# Substitutions in an antibody Fv against lactoylglutathione lyase

The target is a lactoylglutathione lyase from Pseudomonadota.

Target sequence: METNSDKPRVLSYGHALFMVEDLEKSVKFYTEKLGFVVRPAKPLADGRTFAAFEQGIALVAGRKPDHRQIDHVAFEVNDVRAMRDRLKKDGVPFFTDLHDGPYGLTIYIADLDGLKVELYQPGLKAEAASI

The site lies mainly on strands and loops in the C-terminal part of this sequence, including its tail.

Starting Fv: VH: EVQLVQSGAEVKKPGASVKVSCKASGYTFTFSSMHWVRQAPGQGLEWIGYISGRSGTATYRRKFQGRVTMTADTSTSTVYMELSSLRSEDTAVYYCARVDDGGGEFPFDYWGQGTLVTVSS VL: DVQVTQSPSSLSASVGDRVTITCRSSQSSKEGNEIILMSWYLHKPGKAPQLLIYENSNRASGVPDRFSGSGSGTDFTLTISSLQPEDFATYYCQQFVIMTYTFGQGTKVEIK

Here is the predicted structure of the unmutated complex.
Amino acid sequence: METNSDKPRVLSYGHALFMVEDLEKSVKFYTEKLGFVVRPAKPLADGRTFAAFEQGIALVAGRKPDHRQIDHVAFEVNDVRAMRDRLKKDGVPFFTDLHDGPYGLTIYIADLDGLKVELYQPGLKAEAASI
Amino acid sequence: EVQLVQSGAEVKKPGASVKVSCKASGYTFTFSSMHWVRQAPGQGLEWIGYISGRSGTATYRRKFQGRVTMTADTSTSTVYMELSSLRSEDTAVYYCARVDDGGGEFPFDYWGQGTLVTVSS
Amino acid sequence: DVQVTQSPSSLSASVGDRVTITCRSSQSSKEGNEIILMSWYLHKPGKAPQLLIYENSNRASGVPDRFSGSGSGTDFTLTISSLQPEDFATYYCQQFVIMTYTFGQGTKVEIK
């Protein structure tokens, strides 16, 4: 086995955030029709209540029906700084550079279809900077 | 409901410092960053920088480097912006504004009411 | 620092008119892996700015359908399809690129 633990890579699925029109109705759909289990959650960061499920998705209200239904997907990486450097070198489009997200040091990139992909590393924080 | 409540107006002399507070409520403070934007009389909006609610790490626009310091107190969900070595051109309304980084969207979605800082001799 | 040029600086229009405001980024498209996201704000005297459009074309919650945003790359437009008396305000675009925020100079819209 080559030293894959030393290369930047995705370790695990984090979550997918779905934008929904009516949070309460959507929670009922997932729990009652699909058997999803709601995690206890505090109010959303944007002042809207959200629901996170044990099955690895979260819902947030406020989207119009004609807009994109998935805001982003998120993955934990082993080394977000090294991942950032490799992805920059490979010409991958970025929405953000390194910043502090709610789950750690974070970047957002675009896949080939423009989907936001969040990559984060827990236990790290950005350094103070000037820009 | 999301609310950002700022401290009251300040009058300062050139060379002094001012510290403006912004108390957040109605959302999970550590899921967002807090930004500061000012508007001098007769001028447009000017972004100053931001601080992470999770880590307390700040980033400043280069123009303000060395004069601005932002801190956060997660136990009170309050952000502070201190601007030192004040000049008359620092007279402005200072706003705090939220970015919901946890939502993957980066506009300023909620704003404080503004704090007028007047610098005069 | 990246600059954003907003035009016009001011305009006068009648109720019912179509109003178009543009922003152009000075950022080079040569760095094609940095995505420009444009937001638009309404600012009335004595009030905090209000978000209208984010990510180039998405209307914020509660914003009337007469407001629309368009554009990509370095050129972006806010359109008010039928100007209303309450739309008297100064409008700002705000560019987001790689954790950096830059406002346009503003457009004051006056009702005739």

H: and L: mark the binder's heavy and light chains, and unprefixed residues belong to the target. Numbering is sequential along each chain. All structures and outcomes here are computed predictions, and none comes from an experiment. Each design modifies the baseline, the best design so far, which is initially the starting Fv.

1. L:L37K replaces a CDR-L1 leucine that rests against Phe95. The design ranks far lower and is dropped. The Fv can no longer be placed reliably on the target, plausibly because a charge is poorly tolerated against this aromatic ring.

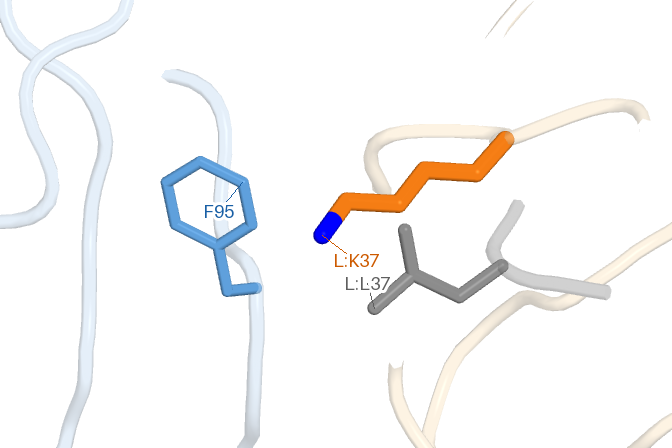
L:L37K beside Phe95, with the old side chain in gray, the new one in orange and the target in blue. Only one of the repeated predictions is pictured each time, with dashes for its possible hydrogen bonds; the text follows the consensus of the predictions, so the two can differ.

2. L:M99K changes a CDR-L3 methionine touching Thr96 and His99. Predicted binding is unchanged, and the baseline stays. Lysine reaches the same residues, so its long aliphatic stem probably stands in for methionine.

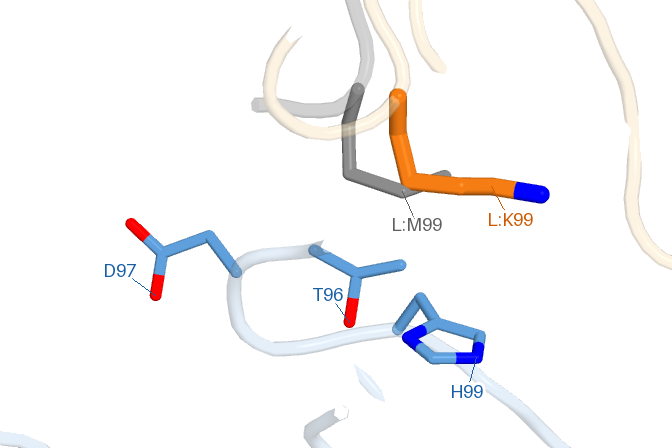
L:M99K with Thr96, Asp97 and His99.

3. H:F106H swaps the CDR-H3 ring that lies against Thr96 and Tyr108. The design ranks level with the baseline and is not kept. The smaller, more polar histidine retains Thr96 but loses Tyr108, which also loses its hydrogen bond to the H:Asp101 backbone. H:Asp101 now touches Pro102, perhaps compensating.

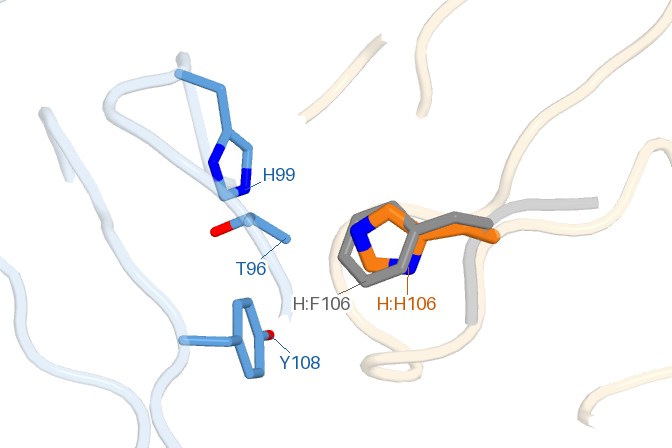
H:F106H with Thr96, His99 and Tyr108.

4. L:E55L replaces a CDR-L2 glutamate that forms a salt bridge with Lys116 but sits near the like-charged Asp71. The substitution is predicted to destabilize the complex and is dropped. No dependable binding pose emerges, suggesting that the salt bridge is worth more than relief from the neighboring acid.

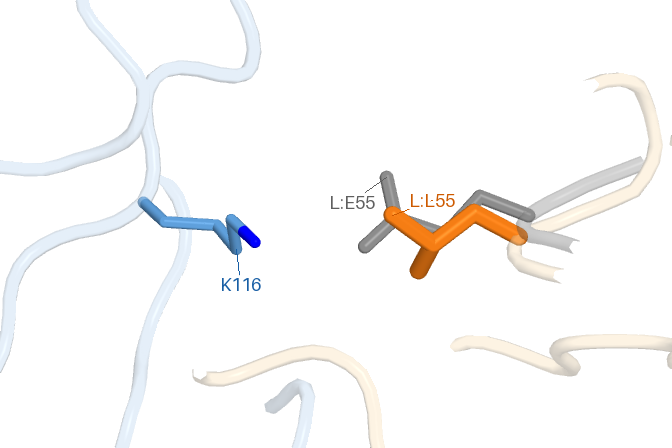
L:E55L beside Lys116.

5. H:T59V/L:N33M/L:Y54E alters a CDR-H2 threonine touching Ile131, a CDR-L1 asparagine whose backbone pairs with that of Phe94, and a framework tyrosine with no persistent target contact. The ranking holds, and the baseline stays. Valine preserves the Ile131 contact, methionine keeps the backbone bond and reaches Gly91, and glutamate remains unengaged. Elsewhere, the changes include a new hydrogen bond from H:Asp100 to Thr49 and loss of the salt bridge between L:Glu34 and Lys88. Gains and losses may cancel.

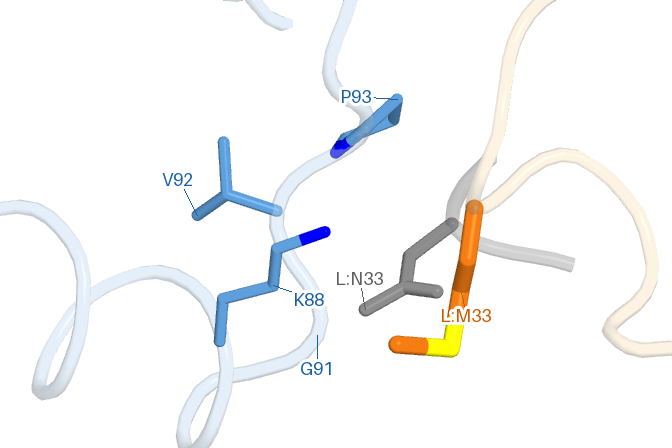
L:N33M with Lys88, Gly91, Val92 and Pro93.

6. H:T28K changes a CDR-H1 threonine that only grazes Pro43. The design performs like the baseline in silico and is set aside. Lysine merely brushes Ala41, so the position seems too peripheral to matter much.

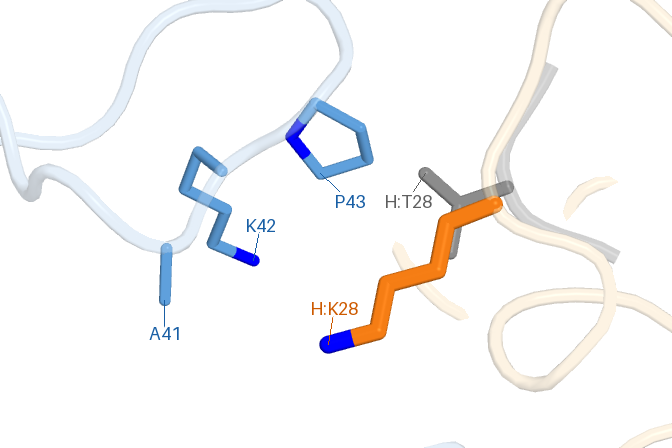
H:T28K near Ala41, Lys42 and Pro43.

7. H:T57D replaces a CDR-H2 threonine that lies against Ala126 and hydrogen-bonds to its backbone and to Asp100. Predicted binding is about the same, so threonine stays. Aspartate gives up those contacts and puts a negative charge near Asp100. The contacts do not explain why this is tolerated.

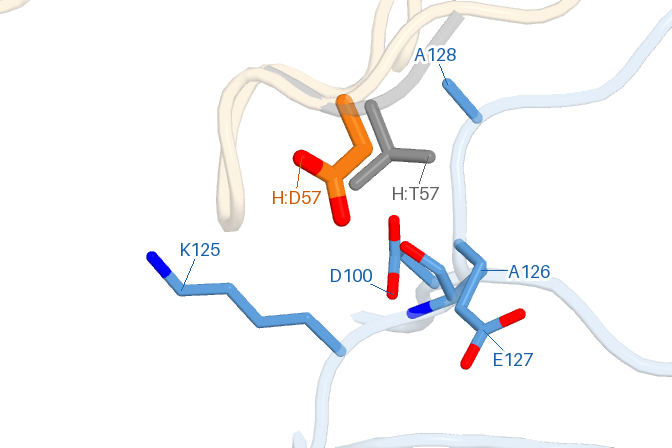
H:T57D with Asp100 and Lys125 through Ala128.

8. H:F106Y adds a hydroxyl to the ring contacting Thr96 and Tyr108. The design ranks neither higher nor lower, and phenylalanine stays. Tyrosine keeps both partners and hydrogen-bonds to His99, while the H:Asp101 backbone loses its bond to Tyr108. The new bond may only repay the cost of removing water from the hydroxyl.

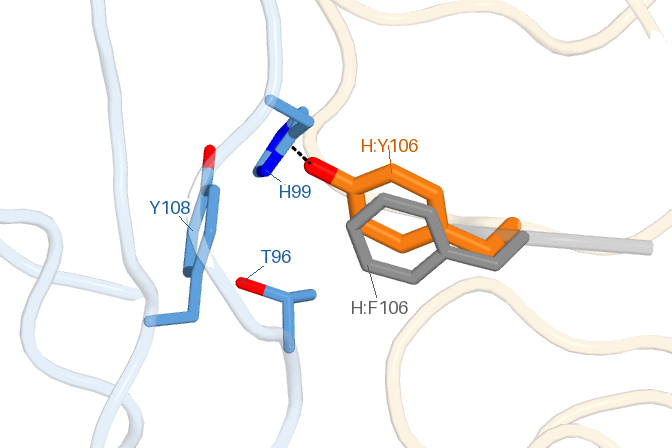
H:F106Y with Thr96, His99 and Tyr108.

9. L:N58Y enlarges a CDR-L2 asparagine that scarcely reaches His67. The modelled interface improves, and this design becomes the baseline. Tyrosine lies against Met19, His67 and Arg68 and hydrogen-bonds to Arg68. Its ring probably fills space that asparagine leaves open, while offering a polar tip suited to these surroundings.

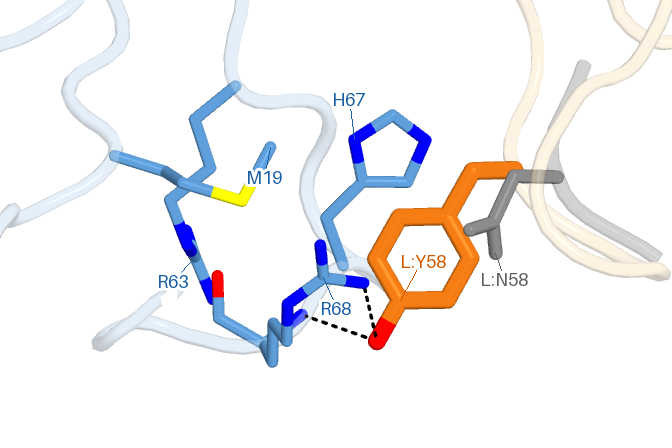
L:N58Y with Met19, Arg63, His67 and Arg68.

10. L:F96I replaces a CDR-L3 phenylalanine resting on Thr96. Predicted binding is unchanged, and the substitution is not carried forward. Isoleucine makes no lasting target contact, and the backbone bond between H:Arg62 and Ile131 also disappears. Neither interaction appears essential.

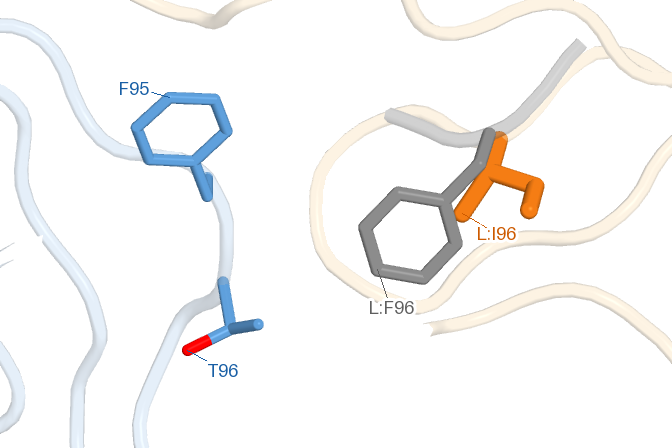
L:F96I near Phe95 and Thr96.

11. H:G102R adds a side chain to a CDR-H3 glycine in only marginal contact with Leu17, Phe50, His72 and Pro102. The design outperforms the baseline in silico and replaces it. Arginine forms a salt bridge with Asp46 and leans on Phe50. Elsewhere, H:Thr59 reaches Ala129 and the H:Gly104 backbone bonds to Asp71. A long, positive side chain likely suits an opening that offers both an aromatic surface and an acid.

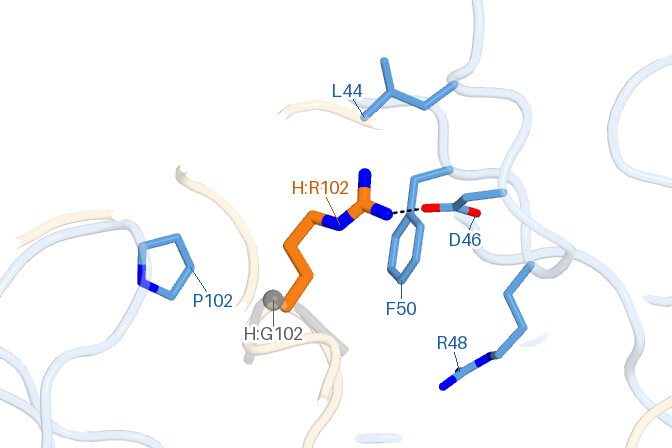
H:G102R with Leu44, Asp46, Arg48, Phe50 and Pro102.

12. H:E105Q/L:G32N/L:I98E changes a CDR-H3 glutamate near the like-charged Asp71, a CDR-L1 glycine grazing Pro93, and a CDR-L3 isoleucine touching Phe94, Thr96 and Asp97. The design ranks about level, leaving the baseline in place. H:Gln105 hydrogen-bonds to Asp71, and L:Asn32 finds no steady partner. L:Glu98 forms a salt bridge with Lys88 and a backbone bond with Phe95, but sits near Asp97, while L:Glu34 loses its own bridge to Lys88. The design seems to trade one repulsion for another and merely relocate a salt bridge.

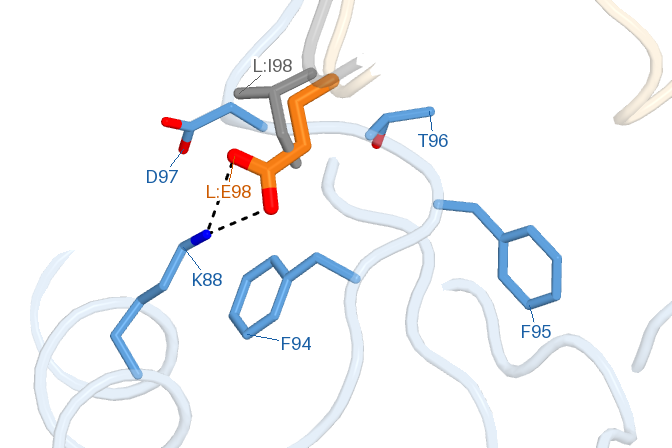
L:I98E with Lys88 and Phe94 through Asp97.

13. H:T57R replaces the threonine that, in the current baseline, lies along Ala126, Glu127 and Ala128 and bonds to the Ala126 backbone. Predicted binding is reduced, and the design is dropped. Arginine holds on to Ala126 but exchanges Glu127 and Ala128 for Lys125. H:Thr59 and H:Tyr60 lose Ala129, and H:Gln65 loses a hydrogen bond to Ser130. The bulky side chain probably dislodges part of the target's tail.

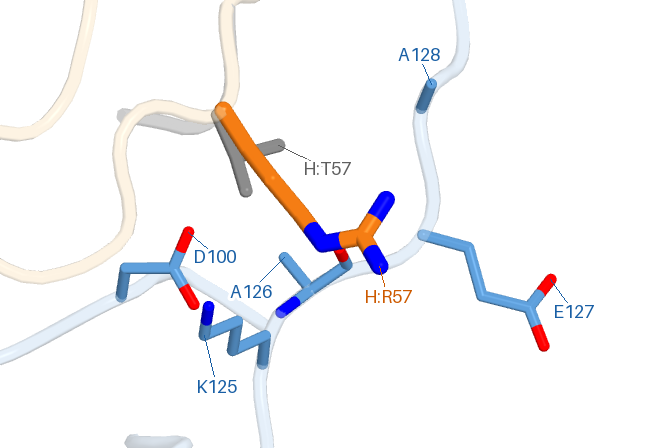
H:T57R with Asp100 and Lys125 through Ala128.

14. H:R98L changes an arginine at the base of CDR-H3 that has no consistent target contact. The design ranks lower, so arginine stays. Leucine does not engage the target either, and H:Thr59 loses Ala129. The contacts explain little here, though arginine may support the loop's shape.

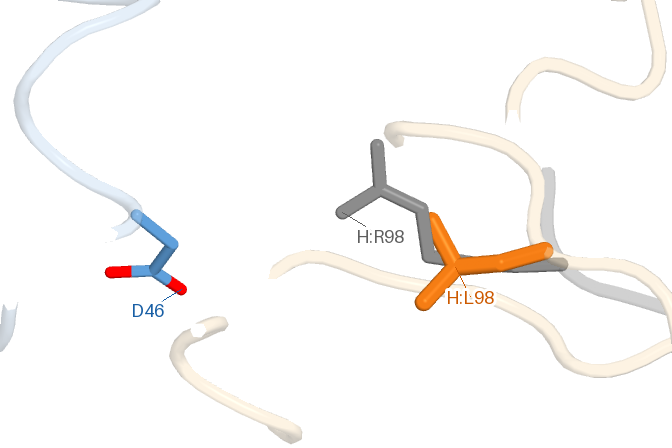
H:R98L shown with Asp46.

15. H:D101L/H:E105Q/L:E34V replaces a CDR-H3 aspartate skimming Asp100, Pro102 and Tyr108, the glutamate beside Asp71, and the CDR-L1 glutamate paired with Lys88. The combination is predicted to stabilize the complex and becomes the baseline. Leucine settles against Pro102, and glutamine hydrogen-bonds to Asp71, which loses its bond to H:Gly104. Valine gives up the salt bridge and only brushes Phe94. Added nonpolar contact and less repulsion from target acids plausibly outweigh the losses, but no substitution can be credited alone.

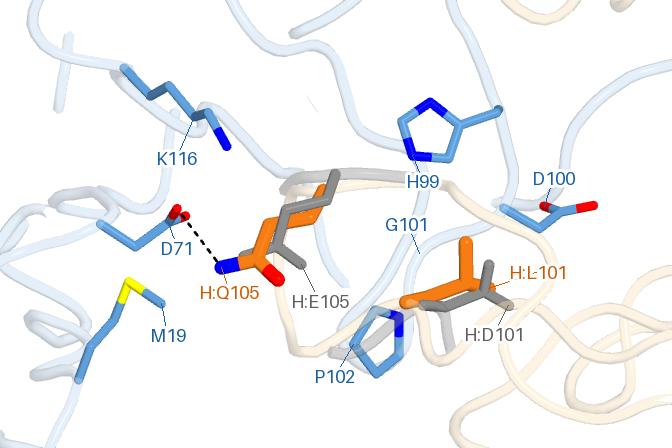
H:D101L/H:E105Q with target residues including Asp71, Asp100, Pro102 and Lys116.

Design 15 is the best overall, carrying H:D101L/H:G102R/H:E105Q/L:E34V/L:N58Y. It ranks far higher than the starting Fv, and its interface is predicted with confidence.

Final Fv: VH: EVQLVQSGAEVKKPGASVKVSCKASGYTFTFSSMHWVRQAPGQGLEWIGYISGRSGTATYRRKFQGRVTMTADTSTSTVYMELSSLRSEDTAVYYCARVDLRGGQFPFDYWGQGTLVTVSS VL: DVQVTQSPSSLSASVGDRVTITCRSSQSSKEGNVIILMSWYLHKPGKAPQLLIYENSYRASGVPDRFSGSGSGTDFTLTISSLQPEDFATYYCQQFVIMTYTFGQGTKVEIK

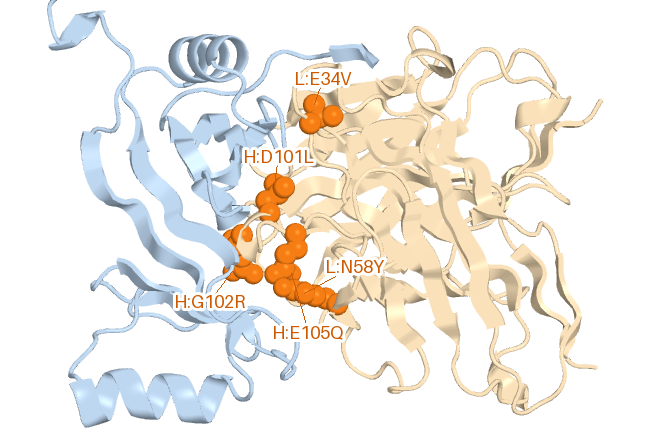
The final complex, with the target in pale blue, the binder in pale orange and side chains that differ from the start as orange spheres.

Against this target, the predictions favor larger side chains at two initially marginal positions: tyrosine at L:58 against His67 and Arg68, and arginine at H:102 against Asp46 and Phe50. They also favor a less acidic CDR-H3, with leucine at H:101 on Pro102 and a neutral amide at H:105 beside Asp71, although that gain is seen only jointly with L:E34V.

The modelled interface appears to depend on nonpolar L:Leu37 against Phe95 and acidic L:Glu55 against Lys116. H:Arg54 pairs with Asp100 and L:Ile35 covers Pro93 through Phe95 in both the starting and final complexes, but neither is tested. The variants tried at H:28, H:106, L:96 and L:99 make little difference. The predictions argue most strongly against lysine at L:37, and also against removing the L:55 acid, crowding the target's tail with arginine at H:57, or replacing H:Arg98 with leucine, even though that arginine has no steady contact with the target.